Interviewer: Which surface of the target does the binder cover?

Designer: A patch of strands and neighbouring loops on a DUF2577 domain-containing protein, with hydrophobic side chains bordered by charged ones. The binder is a nanobody. All structures are computed, and each gain or loss in binding reflects a model's assessment of the interface, not a measurement.

Interviewer: The target's sequence is MQNDYNRILNTIKNVAVDAVASTKPATMLIGIVVSVDPLQIALDSQLIIPAERIKLTKNTCEWTMEMSVDHITENRSGGGGYAEFASHNHEYKGRKKYLVHNGLKVGDEVWLFQETGGQRYIAIDRVFNPNTGCTTK

The starting nanobody is QVQLQESGGGLVQAGGSLRLSCAGSGRTSGMNYYAWFRQAPGKEREFVSSIHTTRNLIVYRDSVKGRFTIARDNAANAVYLQMNSLKPEDTAVYYCAARDTSEPDDYWGQGTQVTVSS

This is the structural model for those sequences.
């Protein structure tokens, strides 16, 4: 009687878990970039996501940033002989465009958002081991 | 800088085996990602296998699963690709790649030719 009661409870729990899982809710995953042309991201040893199932963000692709700037370079003088120039500076002002090189590279750990339905992914950003950091050397 | 050198390529009959090696020299501390790619004449370079050492994740392309094995020897500062049950489709130049994923630069070897005859 008590074994039957526990078996019934476990069955109800399993059905509830299966019902939720069948809705394929959105979830967060970590993937590893294994190729960039074409883009391929591995979720584990068995599953490689092809480029057509991946969307990128500005954090994971190249994009053009436009900024308004208004500053002056430091005063400099230099040169020698015929090339000598007096101390001066230059304005750097206006709307300037910068190409941001955020494209994914092989080996990148990527935070992925798996969309509801489980078919498509958004590559949100790279993640790094806190002990090695995210640095340019 | 880091330099990678592949070796172990050659000519082998279908069904045979080869072991590719990739030795790194220079500043190799911090390298946490190693991969093999291959390129057949007239085709795009394709991913073969990778090992991500900090995630302990090894990945193979589907067509080589069960036949190829990637391994790393930290003491020798080397990465290997054991290729078994070779097929003519495996004929390509094989390239080794390595990276410290906290840095933007990756490093590639010059490649080693693998030819599988029927």
């Amino acid at each position: 009687m008590q074994n039957d009661y526990n078996r019934i409870l476990n069955t109800i729990k399993n059905v509830a878990v299966d019902a939720v899982a069948s809705t394929k809710p959105a979830t967060m995953l970590i993937g590893i970039v294994v190729s960039v042309d074409p883009l391929q991201i591995a979720l584990d040893s068995q599953l490689i996501i092809p480029a057509e199932r991946i969307k990128l963000t500005k954090n994971t692709c190249e994009w053009t940033m436009e900024m308004s700037v208004d500053h002056i370079t430091e005063n400099r003088s230099g040169g020698g002989g015929y090339a000598e120039f007096a101390s001066h500076n230059h304005e750097y002002k206006g709307r300037k465009k910068y190409l941001v090189h955020n494209g994914l590279k092989v080996g990148d750990e990527v935070w992925l958002f798996q969309e509801t339905g489980g078919q498509r992914y958004i590559a949100i950003d790279r993640v790094f081991n806190p002990n090695t950091g995210c640095t340019t050397k | 800088q880091v330099q990678l050198q592949e070796s172990g390529g050659g000519l082998v009959q279908a069904g045979g085996s080869l072991r590719l090696s990739c030795a790194g020299s220079g500043r190799t501390s911090g390298m946490n990602y190693y991969a093999w790619f291959r390129q057949a004449p007239g085709k795009e370079r394709e991913f073969v296998s990778s090992i991500h050492t900090t995630r302990n994740l090894i990945v193979y392309r589907d067509s080589v699963k069960g036949r190829f094995t990637i391994a790393r020897d930290n003491a020798a500062n080397a990465v290997y690709l054991q290729m078994n049950s070779l097929k003519p489709e495996d004929t390509a130049v094989y390239y080794c790649a390595a990276r410290d994923t906290s840095e933007p630069d990756d490093y590639w070897g010059q490649g080693t030719q693998v030819t599988v005859s029927s």

Numbering is sequential along each chain, with no antibody scheme. How do they meet?

Designer: The binder's CDR2 covers the target's Ile32, Val34, Ala42 and Ile48, with framework Phe47 also on Val34. CDR1 and CDR3 meet the target's stretch from Lys105 to Asp108. This design is our first template, and any mutant predicted to be better replaces it.

Interviewer: Tyr33 in CDR1 rests on the target's Val106 and Gly107, and Thr101 in CDR3 on Gly107. Would Y33H with T101V likely compromise the binder's hold?

Designer: Yes, severely, the prediction says. No reliable pose emerges. A smaller ring and a lost hydroxyl both fall beside the target's Gly107, so either could be responsible.

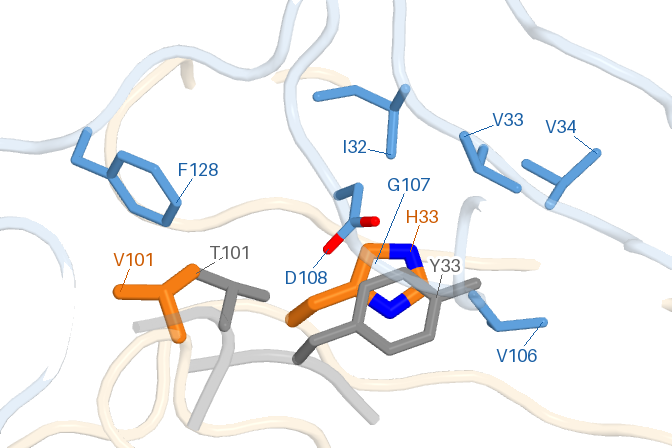
Y33H and T101V near the target's Val106 and Gly107, with old side chains gray, new ones orange and target residues blue. Only one of the repeated predictions is pictured each time, with dashes for its possible hydrogen bonds; a bond that most other predictions lack is treated as absent in the text.

Interviewer: In CDR3, Arg99 touches the target's Lys105, hydrogen-bonds to the Val106 backbone and forms a salt bridge with Asp108. Ser102 grazes the loop around the target's Thr132. Good or bad for binding: R99A with S102T?

Designer: Very bad, as modelled, with no dependable placement. Alanine can make neither of arginine's polar bonds, a plausible cause, though S102T may contribute.

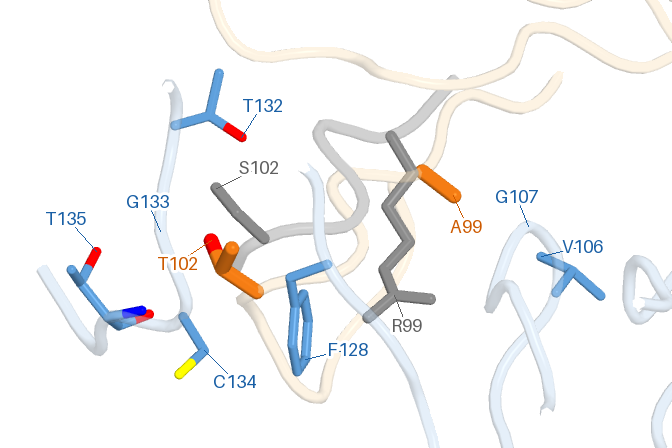
R99A and S102T, overlaid on the template's pose, near the target's Val106, Gly107 and Thr132.

Interviewer: Gly30 in CDR1 has no steady contact, while Leu57 in CDR2 lies against the target's Ile32, Asp44 and Ser45. Rate G30S with L57I.

Designer: Very harmful, most likely. The model cannot settle on a pose. Serine may restrict the loop, or isoleucine, which branches nearer the backbone, may fit poorly.

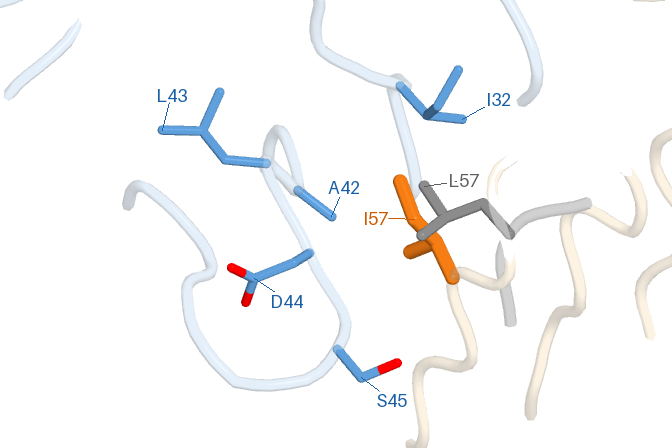
L57I beside the target's Ile32, Asp44 and Ser45.

Interviewer: Now L57I comes with D106T, at a CDR3 aspartate that only brushes the target's Val106. What is the expected affinity change?

Designer: A predicted decrease, again without a trustworthy pose. Suspicion falls on the shared isoleucine, though neither mutant isolates it.

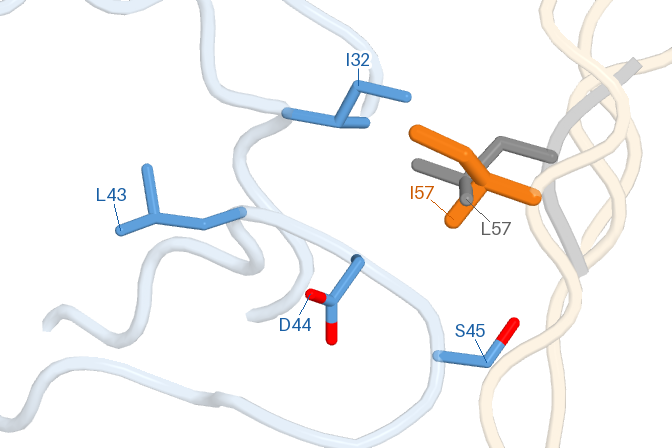
L57I with the target's Ile32, Leu43, Asp44 and Ser45.

Interviewer: Y33R replaces the ring on the target's Val106 and Gly107, and D105I alters a CDR3 residue with no lasting contact. Verdict?

Designer: Strongly detrimental in the prediction, and the binding position is uncertain. A flexible, charged arginine may substitute poorly for a ring here, or losing the aspartate may unsettle CDR3.

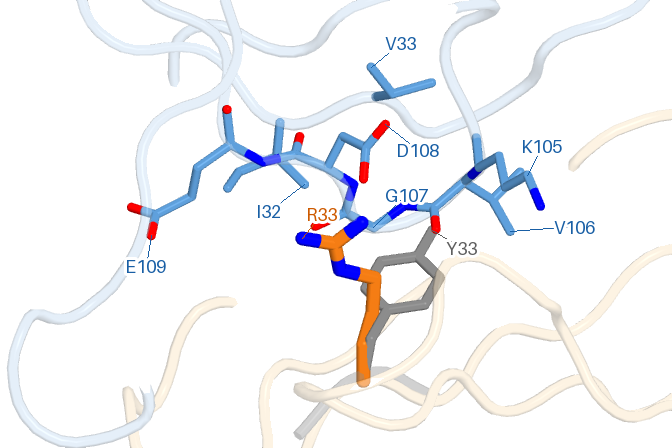
Y33R, overlaid on the template's pose, near the target's Val106, Gly107 and Asp108.

Interviewer: In CDR2, Arg55 lies on the target's Ile32 and forms a salt bridge with Glu109, while Ile58 skims Ser45. Would R55L with I58T hurt how the binder sticks?

Designer: Yes, it's predicted to hurt badly, and no convincing complex forms. Leucine cannot pair with an acid, which may explain it, but I58T's share is unknown.

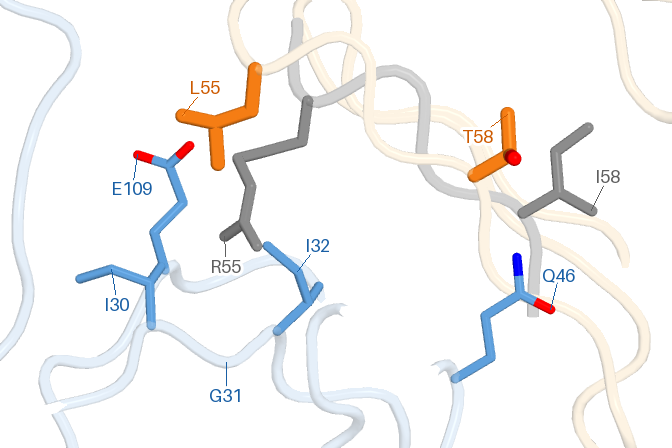
R55L and I58T near the target's Ile32, Gln46 and Glu109.

Interviewer: Met31 and Tyr34 in CDR1 make no consistent contact with the target. Would M31F with Y34H likely weaken the hold?

Designer: Unlikely; the modelled hold tightens, and this becomes the template. Neither new residue touches the target steadily, so contacts don't explain the gain. An effect on CDR1's shape is possible.

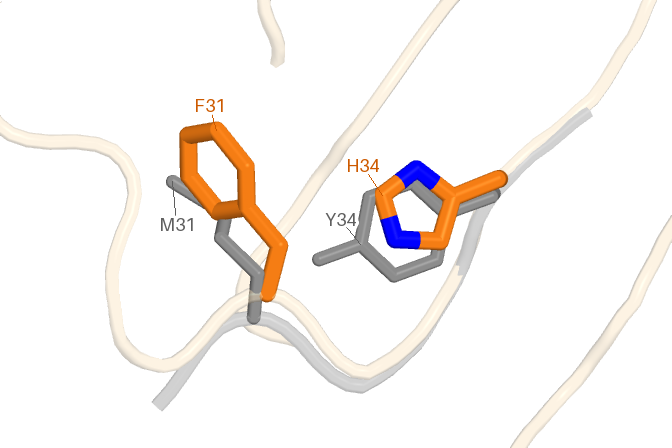
M31F and Y34H, with no target residue close enough to be drawn.

Interviewer: On this template, Leu57 still meets the target's Ile32, Asp44 and Ser45, and Thr101 meets Gly107. Good or bad: L57I with T101S?

Designer: Very bad, by prediction, with no credible pose. Serine lacks threonine's methyl group and may cover the target's Gly107 less well, while isoleucine remains suspect.

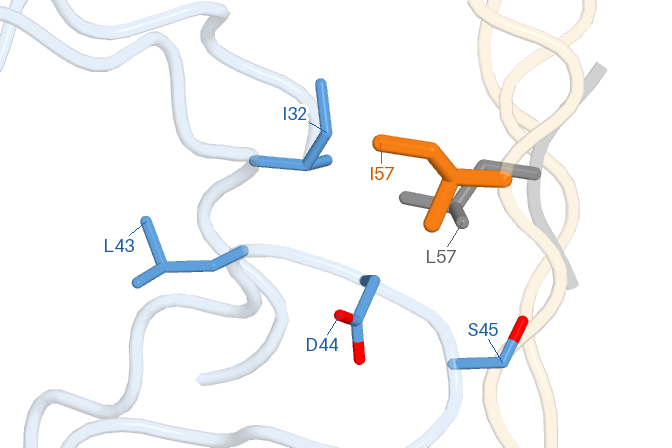
L57I next to the target's Ile32, Asp44 and Ser45.

Interviewer: Rate L57I with S102D, where the serine lightly touches the target's Phe128, Thr132 and Gly133.

Designer: Most likely very harmful. Ile57 keeps only the target's Asp44, and the binder's Val59 loses Ala42. Asp102 meets the target's Asn129 but sits near Glu109, a like charge. Repulsion and poorer CDR2 packing may outweigh small gains elsewhere.

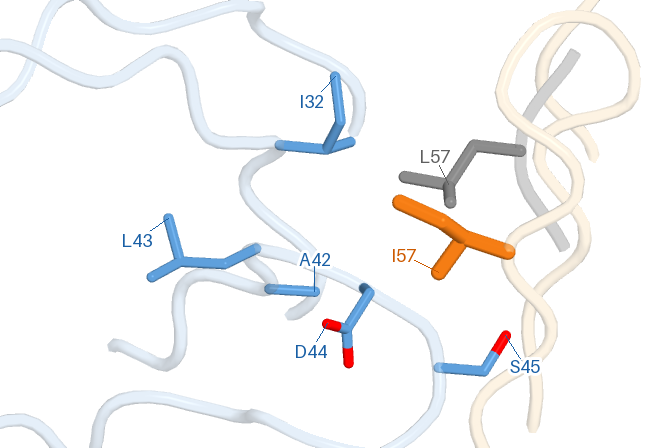
L57I near the target's Ile32, Ala42 and Asp44.

Interviewer: What affinity change is expected from L57I with Y33F, which takes the hydroxyl off the ring on the target's Val106 and Gly107?

Designer: A decrease, as computed. Phe33 keeps those contacts and adds the target's Ile32. Ile57 holds Ile32 and Asp44 but loses Ser45, and the binder's Phe37 leaves the target's Ser35. Every mutant with L57I has fallen behind, suggesting that leucine's shape matters, though the change never comes alone.

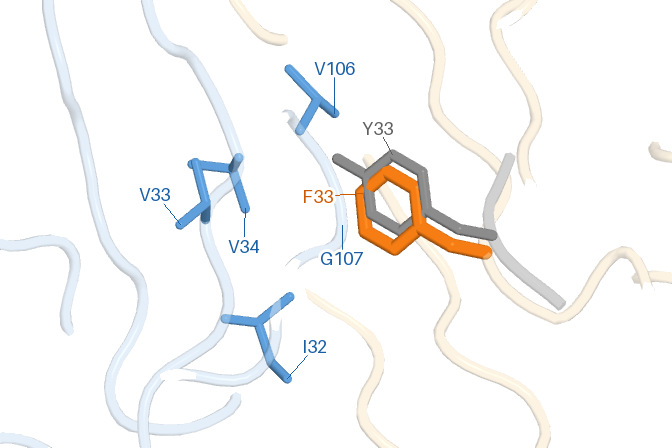
Y33F beside the target's Ile32, Val106 and Gly107.

Interviewer: Tyr33 covers the target's Val106 and Gly107, and the binder's Asp106 just reaches that valine. Verdict on Y33H with D106L?

Designer: Predicted beneficial, so it becomes the template. His33 keeps both contacts, while the binder's Leu106 and Phe37 now press against the target's Val106. In CDR2, Arg55 gains a salt bridge to Asp44 and Ile58 a backbone hydrogen bond to Gln46, though Leu57 loses Ser45. Leucine plausibly suits a valine neighbour better than aspartate does, but the credit belongs to the pair. Histidine's earlier loss alongside T101V may reflect that partner or the older template.

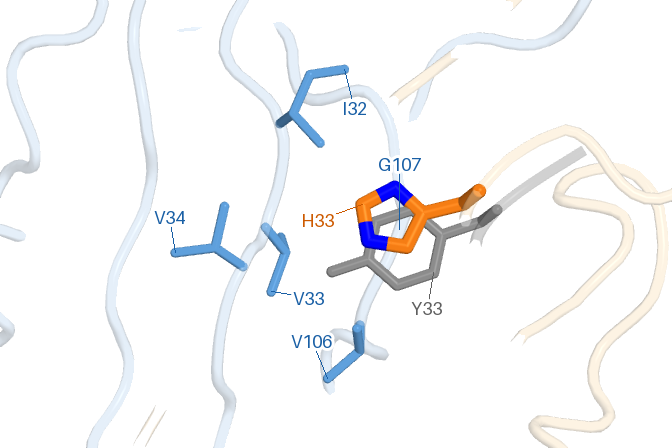
Y33H beside the target's Val106 and Gly107.

Interviewer: His33 now occupies that spot, and Ser50 in CDR2 grazes the target's Val34. Would H33R with S50F hurt binding?

Designer: Yes, a large loss is predicted. Arg33 hydrogen-bonds to the target's Gly107 backbone but leaves Val106. Phe50 touches Ile32, Val34, Val106 and Gly107, yet the binder's Phe47 loses Ile48, Arg55 loses Ile30, and Ile58 loses its bond to Gln46. The bulky ring may wedge the surfaces apart, and arginine at 33 has fared poorly before.

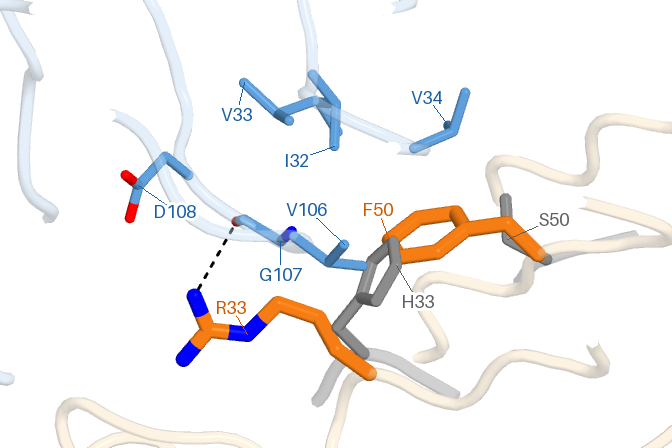
H33R and S50F among the target's Ile32, Val34, Val106 and Gly107.

Interviewer: H33Y restores the original ring over the target's Val106 and Gly107. P104S replaces a CDR3 proline that skims the target's Lys105 and Lys137. Would they likely compromise the hold?

Designer: Yes, the modelled hold weakens. Tyr33 adds the target's Ile32, while Ser104 remains peripheral. Other contacts shuffle: the binder's His52 gains a hydrogen bond to Glu109, but Phe37 loses Ser35, Phe47 loses Ile48 and Arg55 loses Ile32. Histidine may fit this template better, or proline may brace CDR3.

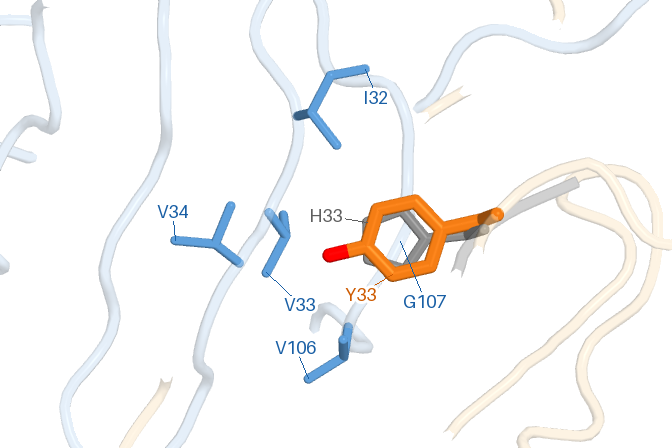
H33Y next to the target's Ile32, Val106 and Gly107.

Interviewer: Thr101 sits on the target's Gly107, and Ser102 brushes the loop around Thr132. Good or bad: T101H with S102Q?

Designer: Neither, in the prediction, so the template stays. Both new residues touch the target's Thr132, and Gln102 hydrogen-bonds to its backbone. The binder's Arg99 adds packing, but His33 and Phe37 lose the target's Val106. The gains and losses may cancel.

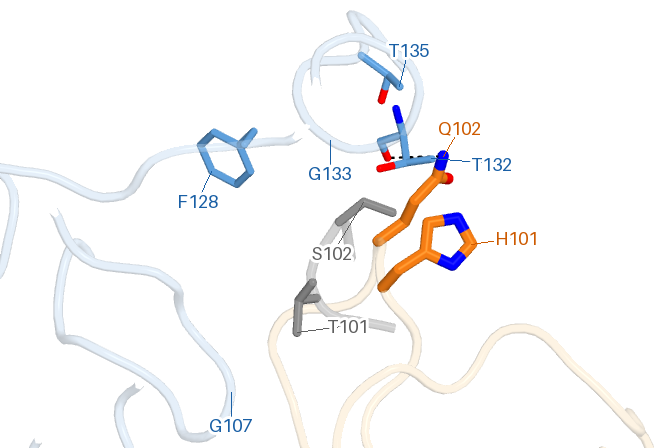
T101H and S102Q near the target's Gly107, Phe128 and Thr132.

Interviewer: Arg99 bonds to the target's Val106 backbone and Asp108, while Pro104 lightly meets Lys105 and Lys137. Rate R99I with P104L.

Designer: Very harmful, the model suggests, with no reliable pose. Isoleucine supplies neither charge nor a side-chain hydrogen bond, and removing proline could also loosen the loop.

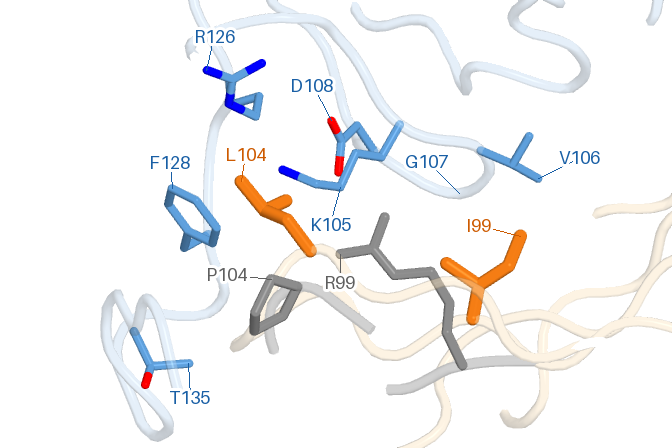
R99I and P104L, overlaid on the template's pose, near the target's Lys105, Val106 and Asp108.

Interviewer: And the expected affinity change for R99I with S102T, at the serine grazing the target's Thr132 loop?

Designer: A large predicted decrease, and the pose is unresolved. Every mutant lacking Arg99 falls far behind, which points to its polar bonds, although each carries another change.

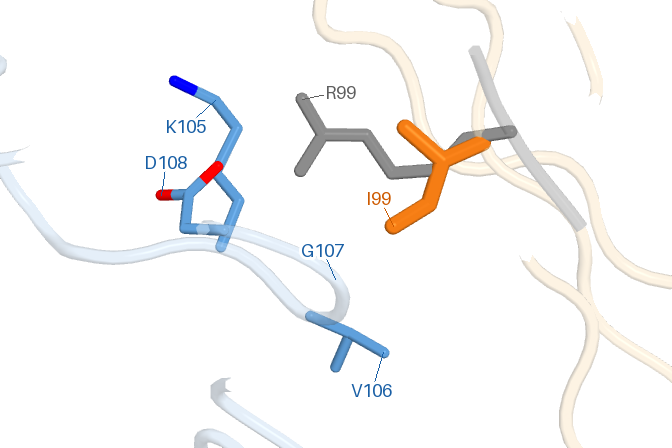
R99I, overlaid on the template's pose, beside the target's Val106, Gly107 and Asp108.

Interviewer: Which design comes out best overall?

Designer: The template carrying M31F, Y33H, Y34H and D106L. It is predicted to bind far better than the start, with moderate confidence in its interface.

Its sequence is QVQLQESGGGLVQAGGSLRLSCAGSGRTSGFNHHAWFRQAPGKEREFVSSIHTTRNLIVYRDSVKGRFTIARDNAANAVYLQMNSLKPEDTAVYYCAARDTSEPDLYWGQGTQVTVSS

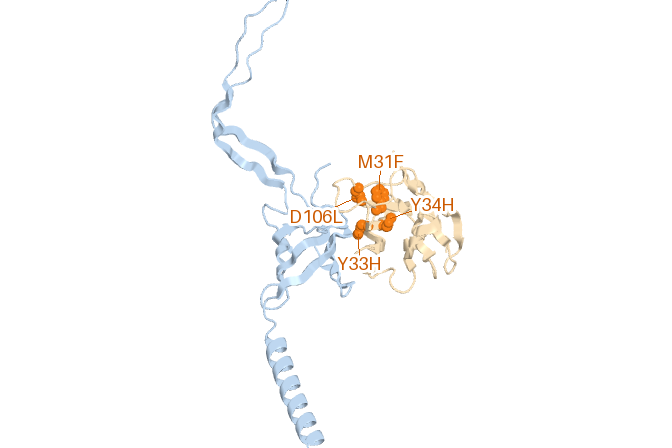
The final complex, with the target pale blue, the binder pale orange and side chains that differ from the start as orange spheres.

Interviewer: What does this target want from a binder?

Designer: The predictions favor hydrophobic cover with positive charges at its edges. The binder's Phe47, Leu57 and Val59 cover the target's Ile32, Val34, Ala42 and Ile48. Its His33, Phe37 and Leu106 gather around the target's Val106. Arg99 pairs with the target's Asp108 and the Val106 backbone, and Arg55 with Asp44. Phe31 and His34 are worth keeping together, though their benefit is unexplained.

Since changes come in pairs, the cautions are inferences. On the binder, the predictions argue against nonpolar replacements for either arginine, isoleucine at 57, arginine at 33, bulk at 50, an acid at 102 and removing Pro104. Extra contacts offer no predicted gain in the mutants where established ones slip.